The starting design was an 89-residue helical minibinder, modelled against a SET domain-containing protein from Acanthamoeba castellanii medusavirus. The structures and binding outcomes described here all came from computation, not from experiment.

Target sequence: MEDTKAQRPRRKDDREGWAAYAEAHHVIAPSTIPEAGRGVFLTVDLPAGVDLGLYTGRLLTRKEMETTESLYVLERHNQHTRRLEWVDADCEEGNWLRFINQNSPGKRNNVRIMRNGRFKTKRAIAAGDELFVSYGNEYWQGLEARTGSNHRR

Starting design: SAEEEALNLLERAAKVLRSSPRAFLRLMQEAVRIMEKNGIASPEVVSKVAELLRKKGEQFEEGGPPPSNLSGVLERLAERFERYVRSLR

The predicted pose of the binder on its target:
Amino acid sequence: MEDTKAQRPRRKDDREGWAAYAEAHHVIAPSTIPEAGRGVFLTVDLPAGVDLGLYTGRLLTRKEMETTESLYVLERHNQHTRRLEWVDADCEEGNWLRFINQNSPGKRNNVRIMRNGRFKTKRAIAAGDELFVSYGNEYWQGLEARTGSNHRR
Amino acid sequence: SAEEEALNLLERAAKVLRSSPRAFLRLMQEAVRIMEKNGIASPEVVSKVAELLRKKGEQFEEGGPPPSNLSGVLERLAERFERYVRSLR
Repeated sequence: MEDTKAQRPRRKDDREGWAAYAEAHHVIAPSTIPEAGRGVFLTVDLPAGVDLGLYTGRLLTRKEMETTESLYVLERHNQHTRRLEWVDADCEEGNWLRFINQNSPGKRNNVRIMRNGRFKTKRAIAAGDELFVSYGNEYWQGLEARTGSNHRR
Repeated sequence: SAEEEALNLLERAAKVLRSSPRAFLRLMQEAVRIMEKNGIASPEVVSKVAELLRKKGEQFEEGGPPPSNLSGVLERLAERFERYVRSLR
């Protein structure tokens, strides 16, 4: 009878199912972070370790990335080309993930960004909670372990 | 006045210095734009912009580079600001 929204997946590794479920069960509302504008809040519980989908937007050239004032550019690794890409979500093609704000003191991250540009829950998230992404050391620690190099600037 | 508007933005940026990098950068970009548009050269505004950009840069260095472009946006804003200040001489 009711199948107008994505159903909760049975398997944790159902990546596309979880992404569709999360997309169907979020709201955009004023962030709990002062001055941050909009934020993302869940309307359902999500367990830790589930996929939220790919950060979408317009691919930038290196020259565009080096000059843009956009605050919504995500760097990601393309496994097929083996190159870095820059995705600017400040456009029509940007999806709901662009509204997820960065963590701050008192606002713990509960979402992490994967190297390929997909987002994933870091811990269980309750309905009504705002989503926050992690920055910095977690991303570079993973890259550093794989390549054996220092943080990139 | 344009100077008062810039100082208001800088005070708000200071309050979110540790809480939202996007909010901080948005407020700082607007303050610098107002400075450039209006030729603001007062020592109070110039020193406050320099202080906040330096403090935010230190925070990004402590946390390491994020997968977003925000540290790059900060660096380019600092370069833009320095060019503007240099042009006043």

The binder's first two helices gathered around target E35, and its second helix also lay against target L71. The loop after the third helix ran along the target's V73–E75 strand and past Y135 and W140. From the fourth helix, arginines reached the acidic stretch around target E66 and E69. Every mutation below was made in the binder, on the best design up to that point, called the parent sequence.

## Step 1: P21Q + V73T + E75W

Binder P21 rested against target Q102 and binder V73 against target L71, while binder E75 had no lasting contact. Replacing all three was predicted to destabilize the complex severely, and no reliable binding mode emerged. A more polar neighbour for L71 may have contributed, but the mutations could not be judged separately.

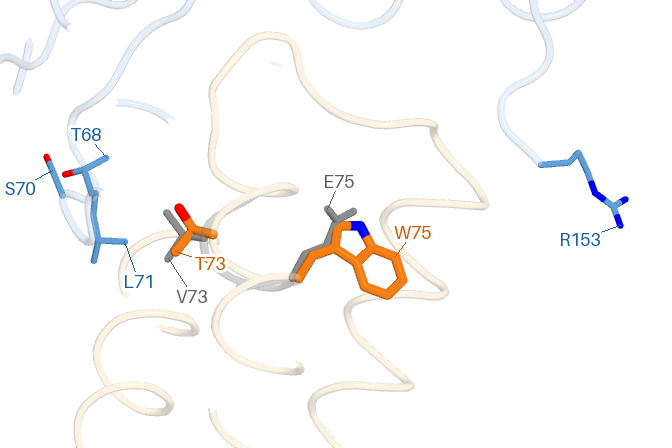
V73T and E75W near target T68, S70, L71 and R153, with old side chains gray, new ones orange and target residues blue. In every panel, a dashed line is a polar contact in that particular model; only those that persist from model to model count as bonds in the text.

## Step 2: P67Q

In the binder's loop, P67 nestled against target L74, Y135 and Y139 and shared a backbone hydrogen bond with target E75. With glutamine there, predicted affinity was lower. Q67 kept the backbone bond and reached target I113 and the M114 backbone, but gave up proline's hydrophobic contacts, which probably cost more than the new ones returned.

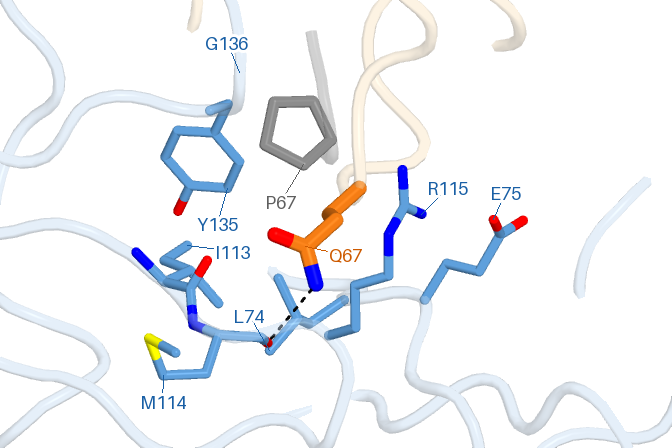
P67Q with target L74, E75, I113, M114 and Y135.

## Step 3: A23S + G64A

Binder A23, in the second helix, sat against target E35, and loop residue G64 only grazed target N137 and W140. The pair was expected to hurt binding. S23 added a hydrogen bond to the E35 backbone and A64 leaned on W140, so the contacts offered no explanation.

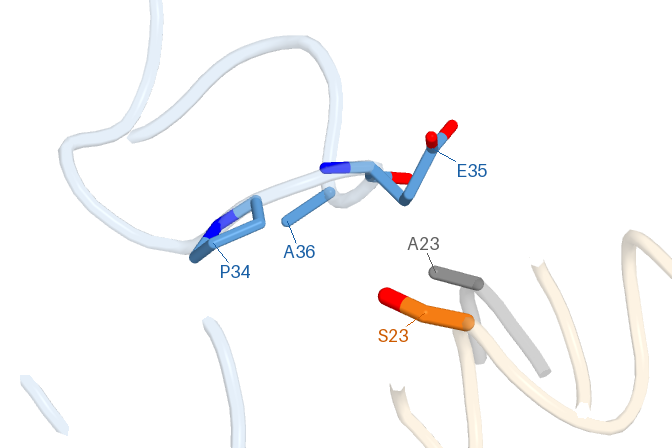
A23S beside target P34, E35 and A36.

## Step 4: R76E

From the fourth helix, binder R76 lay along target E66 and T67 and hydrogen-bonded to the backbone of E66 and T68. The charge reversal ranked worse. Glutamate held no steady contact, and its negative charge was likely unwelcome beside this acidic stretch.

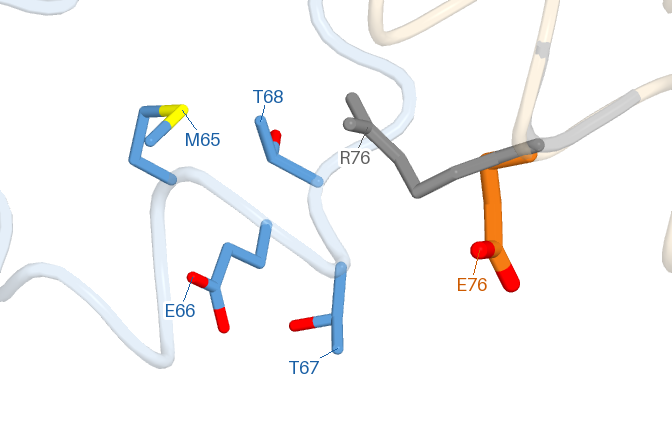
R76E next to target M65, E66, T67 and T68.

## Step 5: R22M

Binder R22 extended from the second helix across target L71 and Y72, donating hydrogen bonds to the backbone of L71 and R98. Methionine gave a far lower predicted affinity, and the binder could not be placed with confidence. Methionine is long and flexible too, but cannot donate those bonds, which suggested that arginine's polar tip was an anchor.

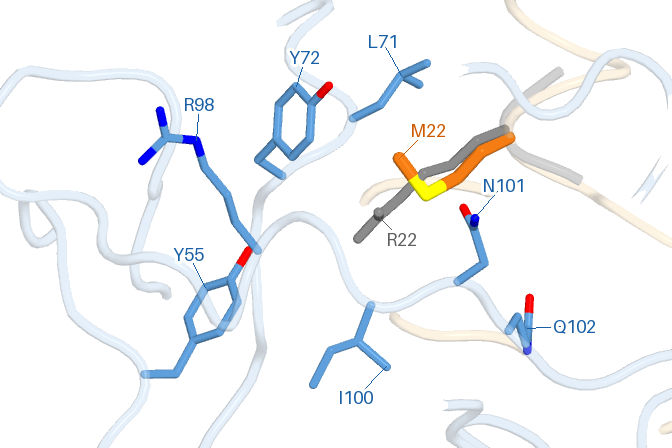
R22M among target L71, Y72, R98 and Q102.

## Step 6: V73S

This step changed only binder V73, a hydrophobic partner of target L71. Serine was predicted to destabilize the complex. It merely brushed target S70 and L71, presumably being too small and polar to cover the leucine.

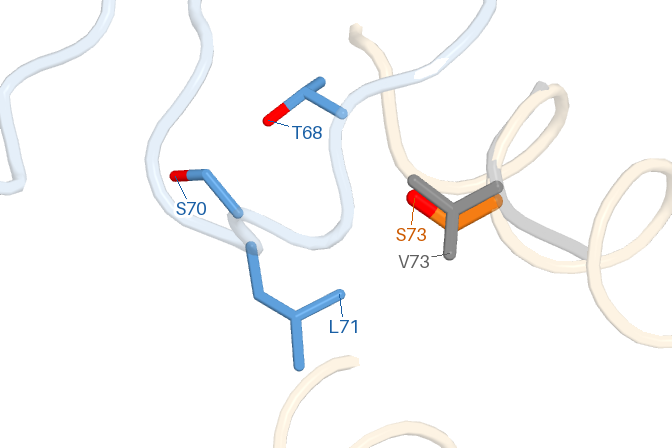
V73S facing target T68, S70 and L71.

## Step 7: R18L + P66M + L70V

All three were binder loop positions: R18 skimmed target S104 and P105, P66 touched target Y135, and L70 touched target L71. The combination ranked worse. Binder L18 and S19 gained backbone hydrogen bonds to target S104, but M66 made only glancing contacts and the shorter V70 lost L71. Reduced hydrophobic packing was a plausible cause, though no single mutation could be blamed.

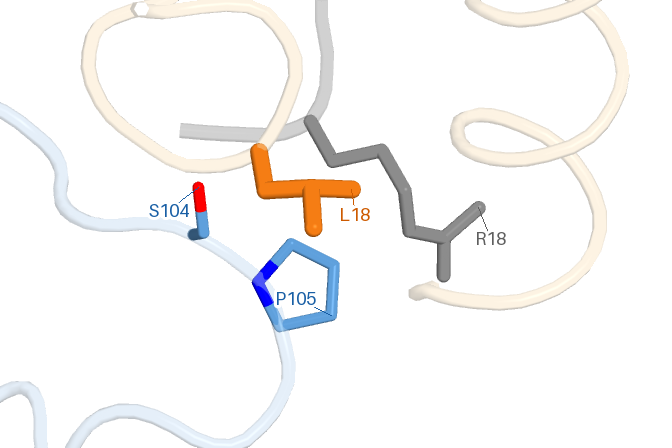
R18L near target S104 and P105.

## Step 8: A23L + E62D + S68T

Binder A23 adjoined target E35, E62 in the third helix had no regular partner, and S68 lightly touched target V73, L74 and Y135. Together the mutations were expected to hurt badly, and the modelled placement became unreliable. Leucine may have crowded E35, but the other two changes could also have mattered.

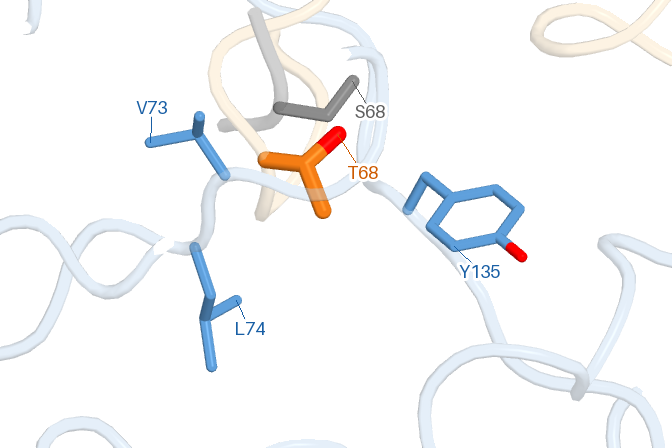
S68T alongside target V73, L74 and Y135.

## Step 9: S20K

Just before the second helix, binder S20 made faint contact with target I33 and A36. Lysine ranked far worse and left no dependable pose. Such light contacts did not account for the drop; perhaps lysine lacked room, or serine had been capping the start of the helix.

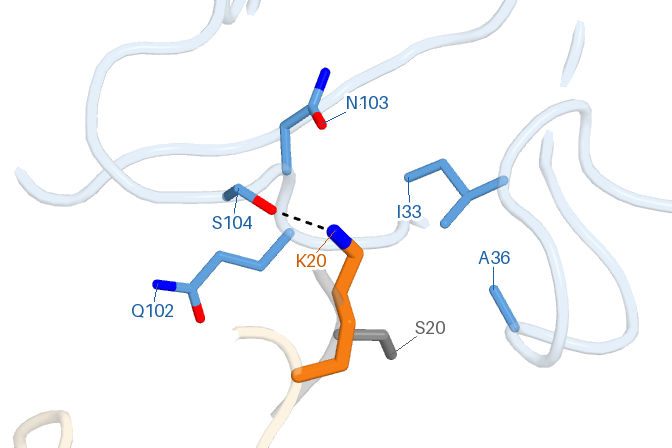
S20K with target I33, A36, Q102, N103 and S104.

## Step 10: P67Q + S68M

The parent sequence was still the starting design, with P67 against target L74, Y135 and Y139 and S68 at the fringe of target V73, L74 and Y135. This pair was predicted to stabilize the complex, and it became the new parent sequence.

Q67 kept the backbone bond to target E75 and touched I113, while M68 settled against target Y72, V73, L74 and Y135. Since P67Q alone had ranked worse, the comparison pointed to S68M. Its long nonpolar side chain probably took over the surface that proline had vacated.

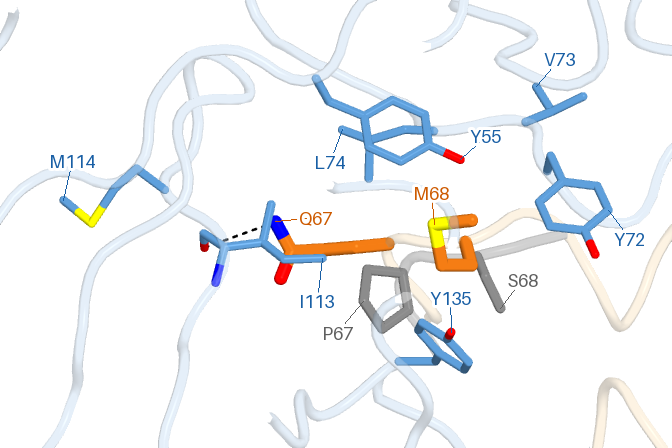
P67Q and S68M with target Y72, V73, L74, I113, M114 and Y135.

## Step 11: P66G + N69V + R76Q

Binder P66 touched target Y135, N69 paired its backbone with target V73, and R76 hydrogen-bonded to the backbone of target E66 and T68. Predicted affinity was higher after these mutations, and all three were carried forward.

The binder sat somewhat differently. G66 had no stable contact and Q76 retained only target T67, but V69 preserved the backbone pairing while packing against target M65 and V73. That packing may have helped, although the credit belonged to the set. Glutamine gave up arginine's hydrogen bonds without bringing glutamate's negative charge, which might explain why it was tolerated here.

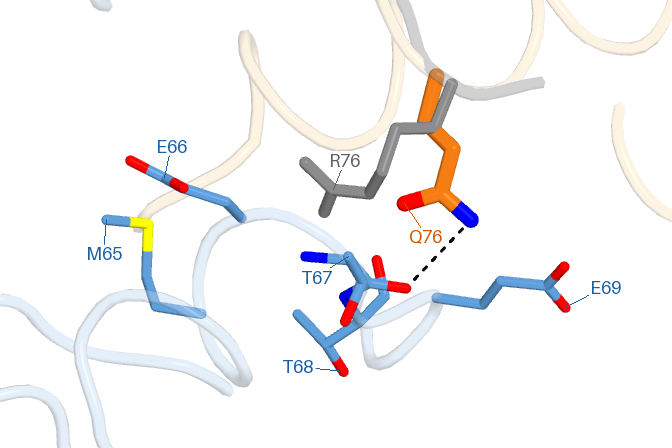
R76Q beside target M65, E66, T67, T68 and E69.

## Step 12: P21D

At the start of the second helix, binder P21 now lay against target Q102 and Y135. Aspartate was expected to help binding and joined the parent sequence. The binder repositioned, and D21 hydrogen-bonded to Q102 through both its backbone and its side chain. Proline lacks a backbone NH and a polar side chain, so these bonds were a likely source of the gain. Aspartate also suits the first turn of a helix.

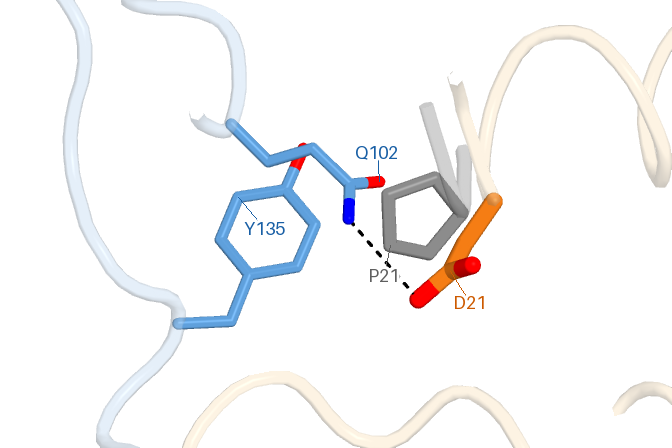
P21D with target Q102 and Y135.

## Step 13: R26K + Q29S + E61Y

In the second helix, binder R26 and Q29 hydrogen-bonded to the backbone of target E35 and E69, respectively. E61, in the third helix, had no consistent contact. The triple mutant ranked far worse.

Both bonds disappeared: K26 lay against target L71 instead, S29 lost touch, and Y61 only skimmed target E138 and W140. As the binder moved, its D21, R22 and Q67 also lost hydrogen bonds to target Q102, Y135 and E75, respectively. The replacements at 26 and 29 may have lacked the reach or geometry to hold the helix in place.

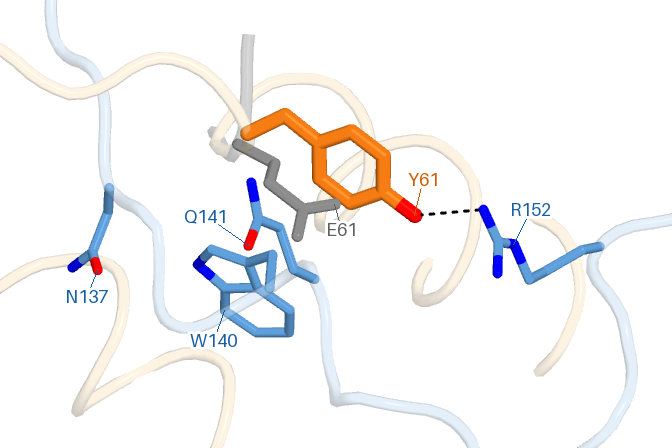
E61Y near target N137, W140, Q141 and R152, with the old binder overlaid on the new pose.

## Step 14: G64A + P65D + V69Y

In the binder's loop, G64 had no steady partner, P65 rested on target W140, and V69 contacted target M65 and V73. Changing them together was predicted to destabilize the complex greatly.

A64 picked up target N137 and W140, but D65 left the tryptophan for target S134, and Y69 kept the side-chain contacts without the backbone bond to V73. The binder shifted, gaining a bond from its Q59 to target S104 while losing the same D21, R22 and Q67 bonds as in step 13. The altered loop probably no longer fitted along the target's strand.

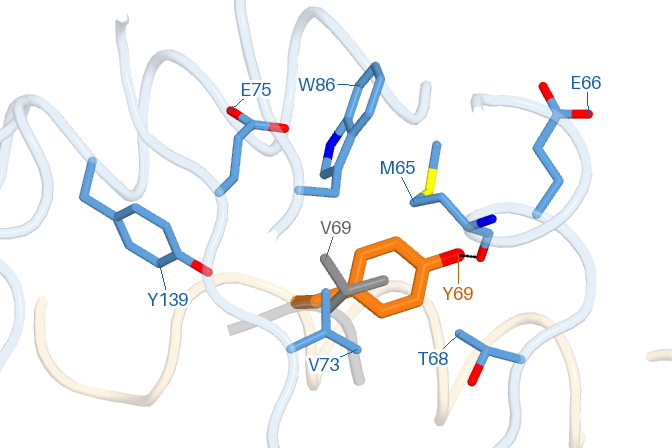
V69Y among target M65, E66, V73, E75 and W86.

## Step 15: L27N

Binder L27, in the second helix, was one of the residues enclosing target E35. With asparagine, predicted affinity was much lower. The binder moved, N27 and A23 both lost E35, and hydrogen bonds from binder D21 to target Q102 and binder Q67 to target E75 broke. Leucine likely cradled the nonpolar part of the glutamate side chain, and may also have steadied the binder's fold.

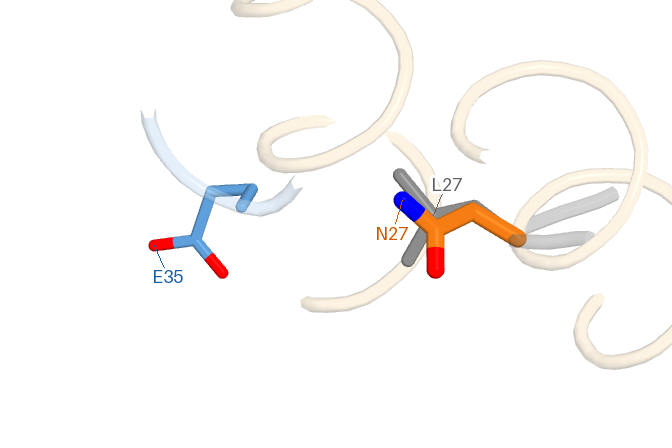
L27N beside target E35.

## What this target wants

The best design came from step 12. It carried P21D + P66G + P67Q + S68M + N69V + R76Q and ranked far better than the start, with a confidently predicted interface.

Final design: SAEEEALNLLERAAKVLRSSDRAFLRLMQEAVRIMEKNGIASPEVVSKVAELLRKKGEQFEEGGPGQMVLSGVLEQLAERFERYVRSLR

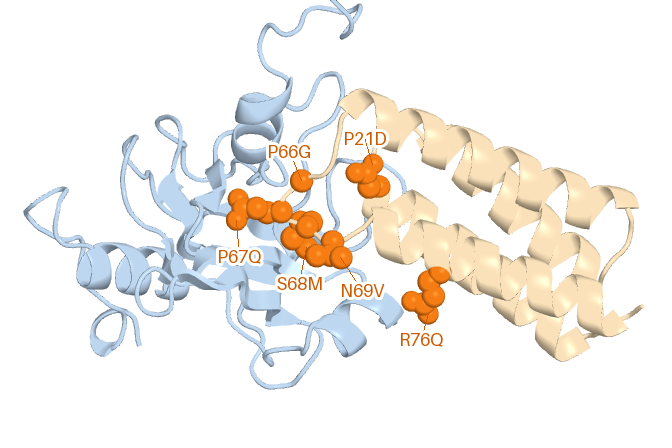
The final complex, with the target pale blue, the binder pale orange and side chains that differ from the start shown as orange spheres.

Around target E35, the predictions favor a nonpolar cradle of binder V16, A23 and L27, with R12 supplying a salt bridge and R26 a hydrogen bond to the backbone. Nearby, they favor a small residue at binder position 20, aspartate at 21 for target Q102, and arginine at 22 for the backbone of target L71 and R98.

Along the target's strand, they favor a loop that combines backbone pairing with hydrophobic side chains: binder M68 against target Y72, V73, L74 and Y135, V69 against target M65 and V73, and P65 on target W140. Glutamine at 67 was favored only in designs that also had M68. Binder L25 and L70 cover target L71, while Q29, R33 and R80 provide polar and positive partners for target E69.

The predictions argue against removing the arginine at binder position 22, putting lysine at 20, placing small polar residues at 27 or 73, and adding negative charge at 76. They also counsel against counting on extra hydrogen bonds alone, since several variants gained one and still ranked worse.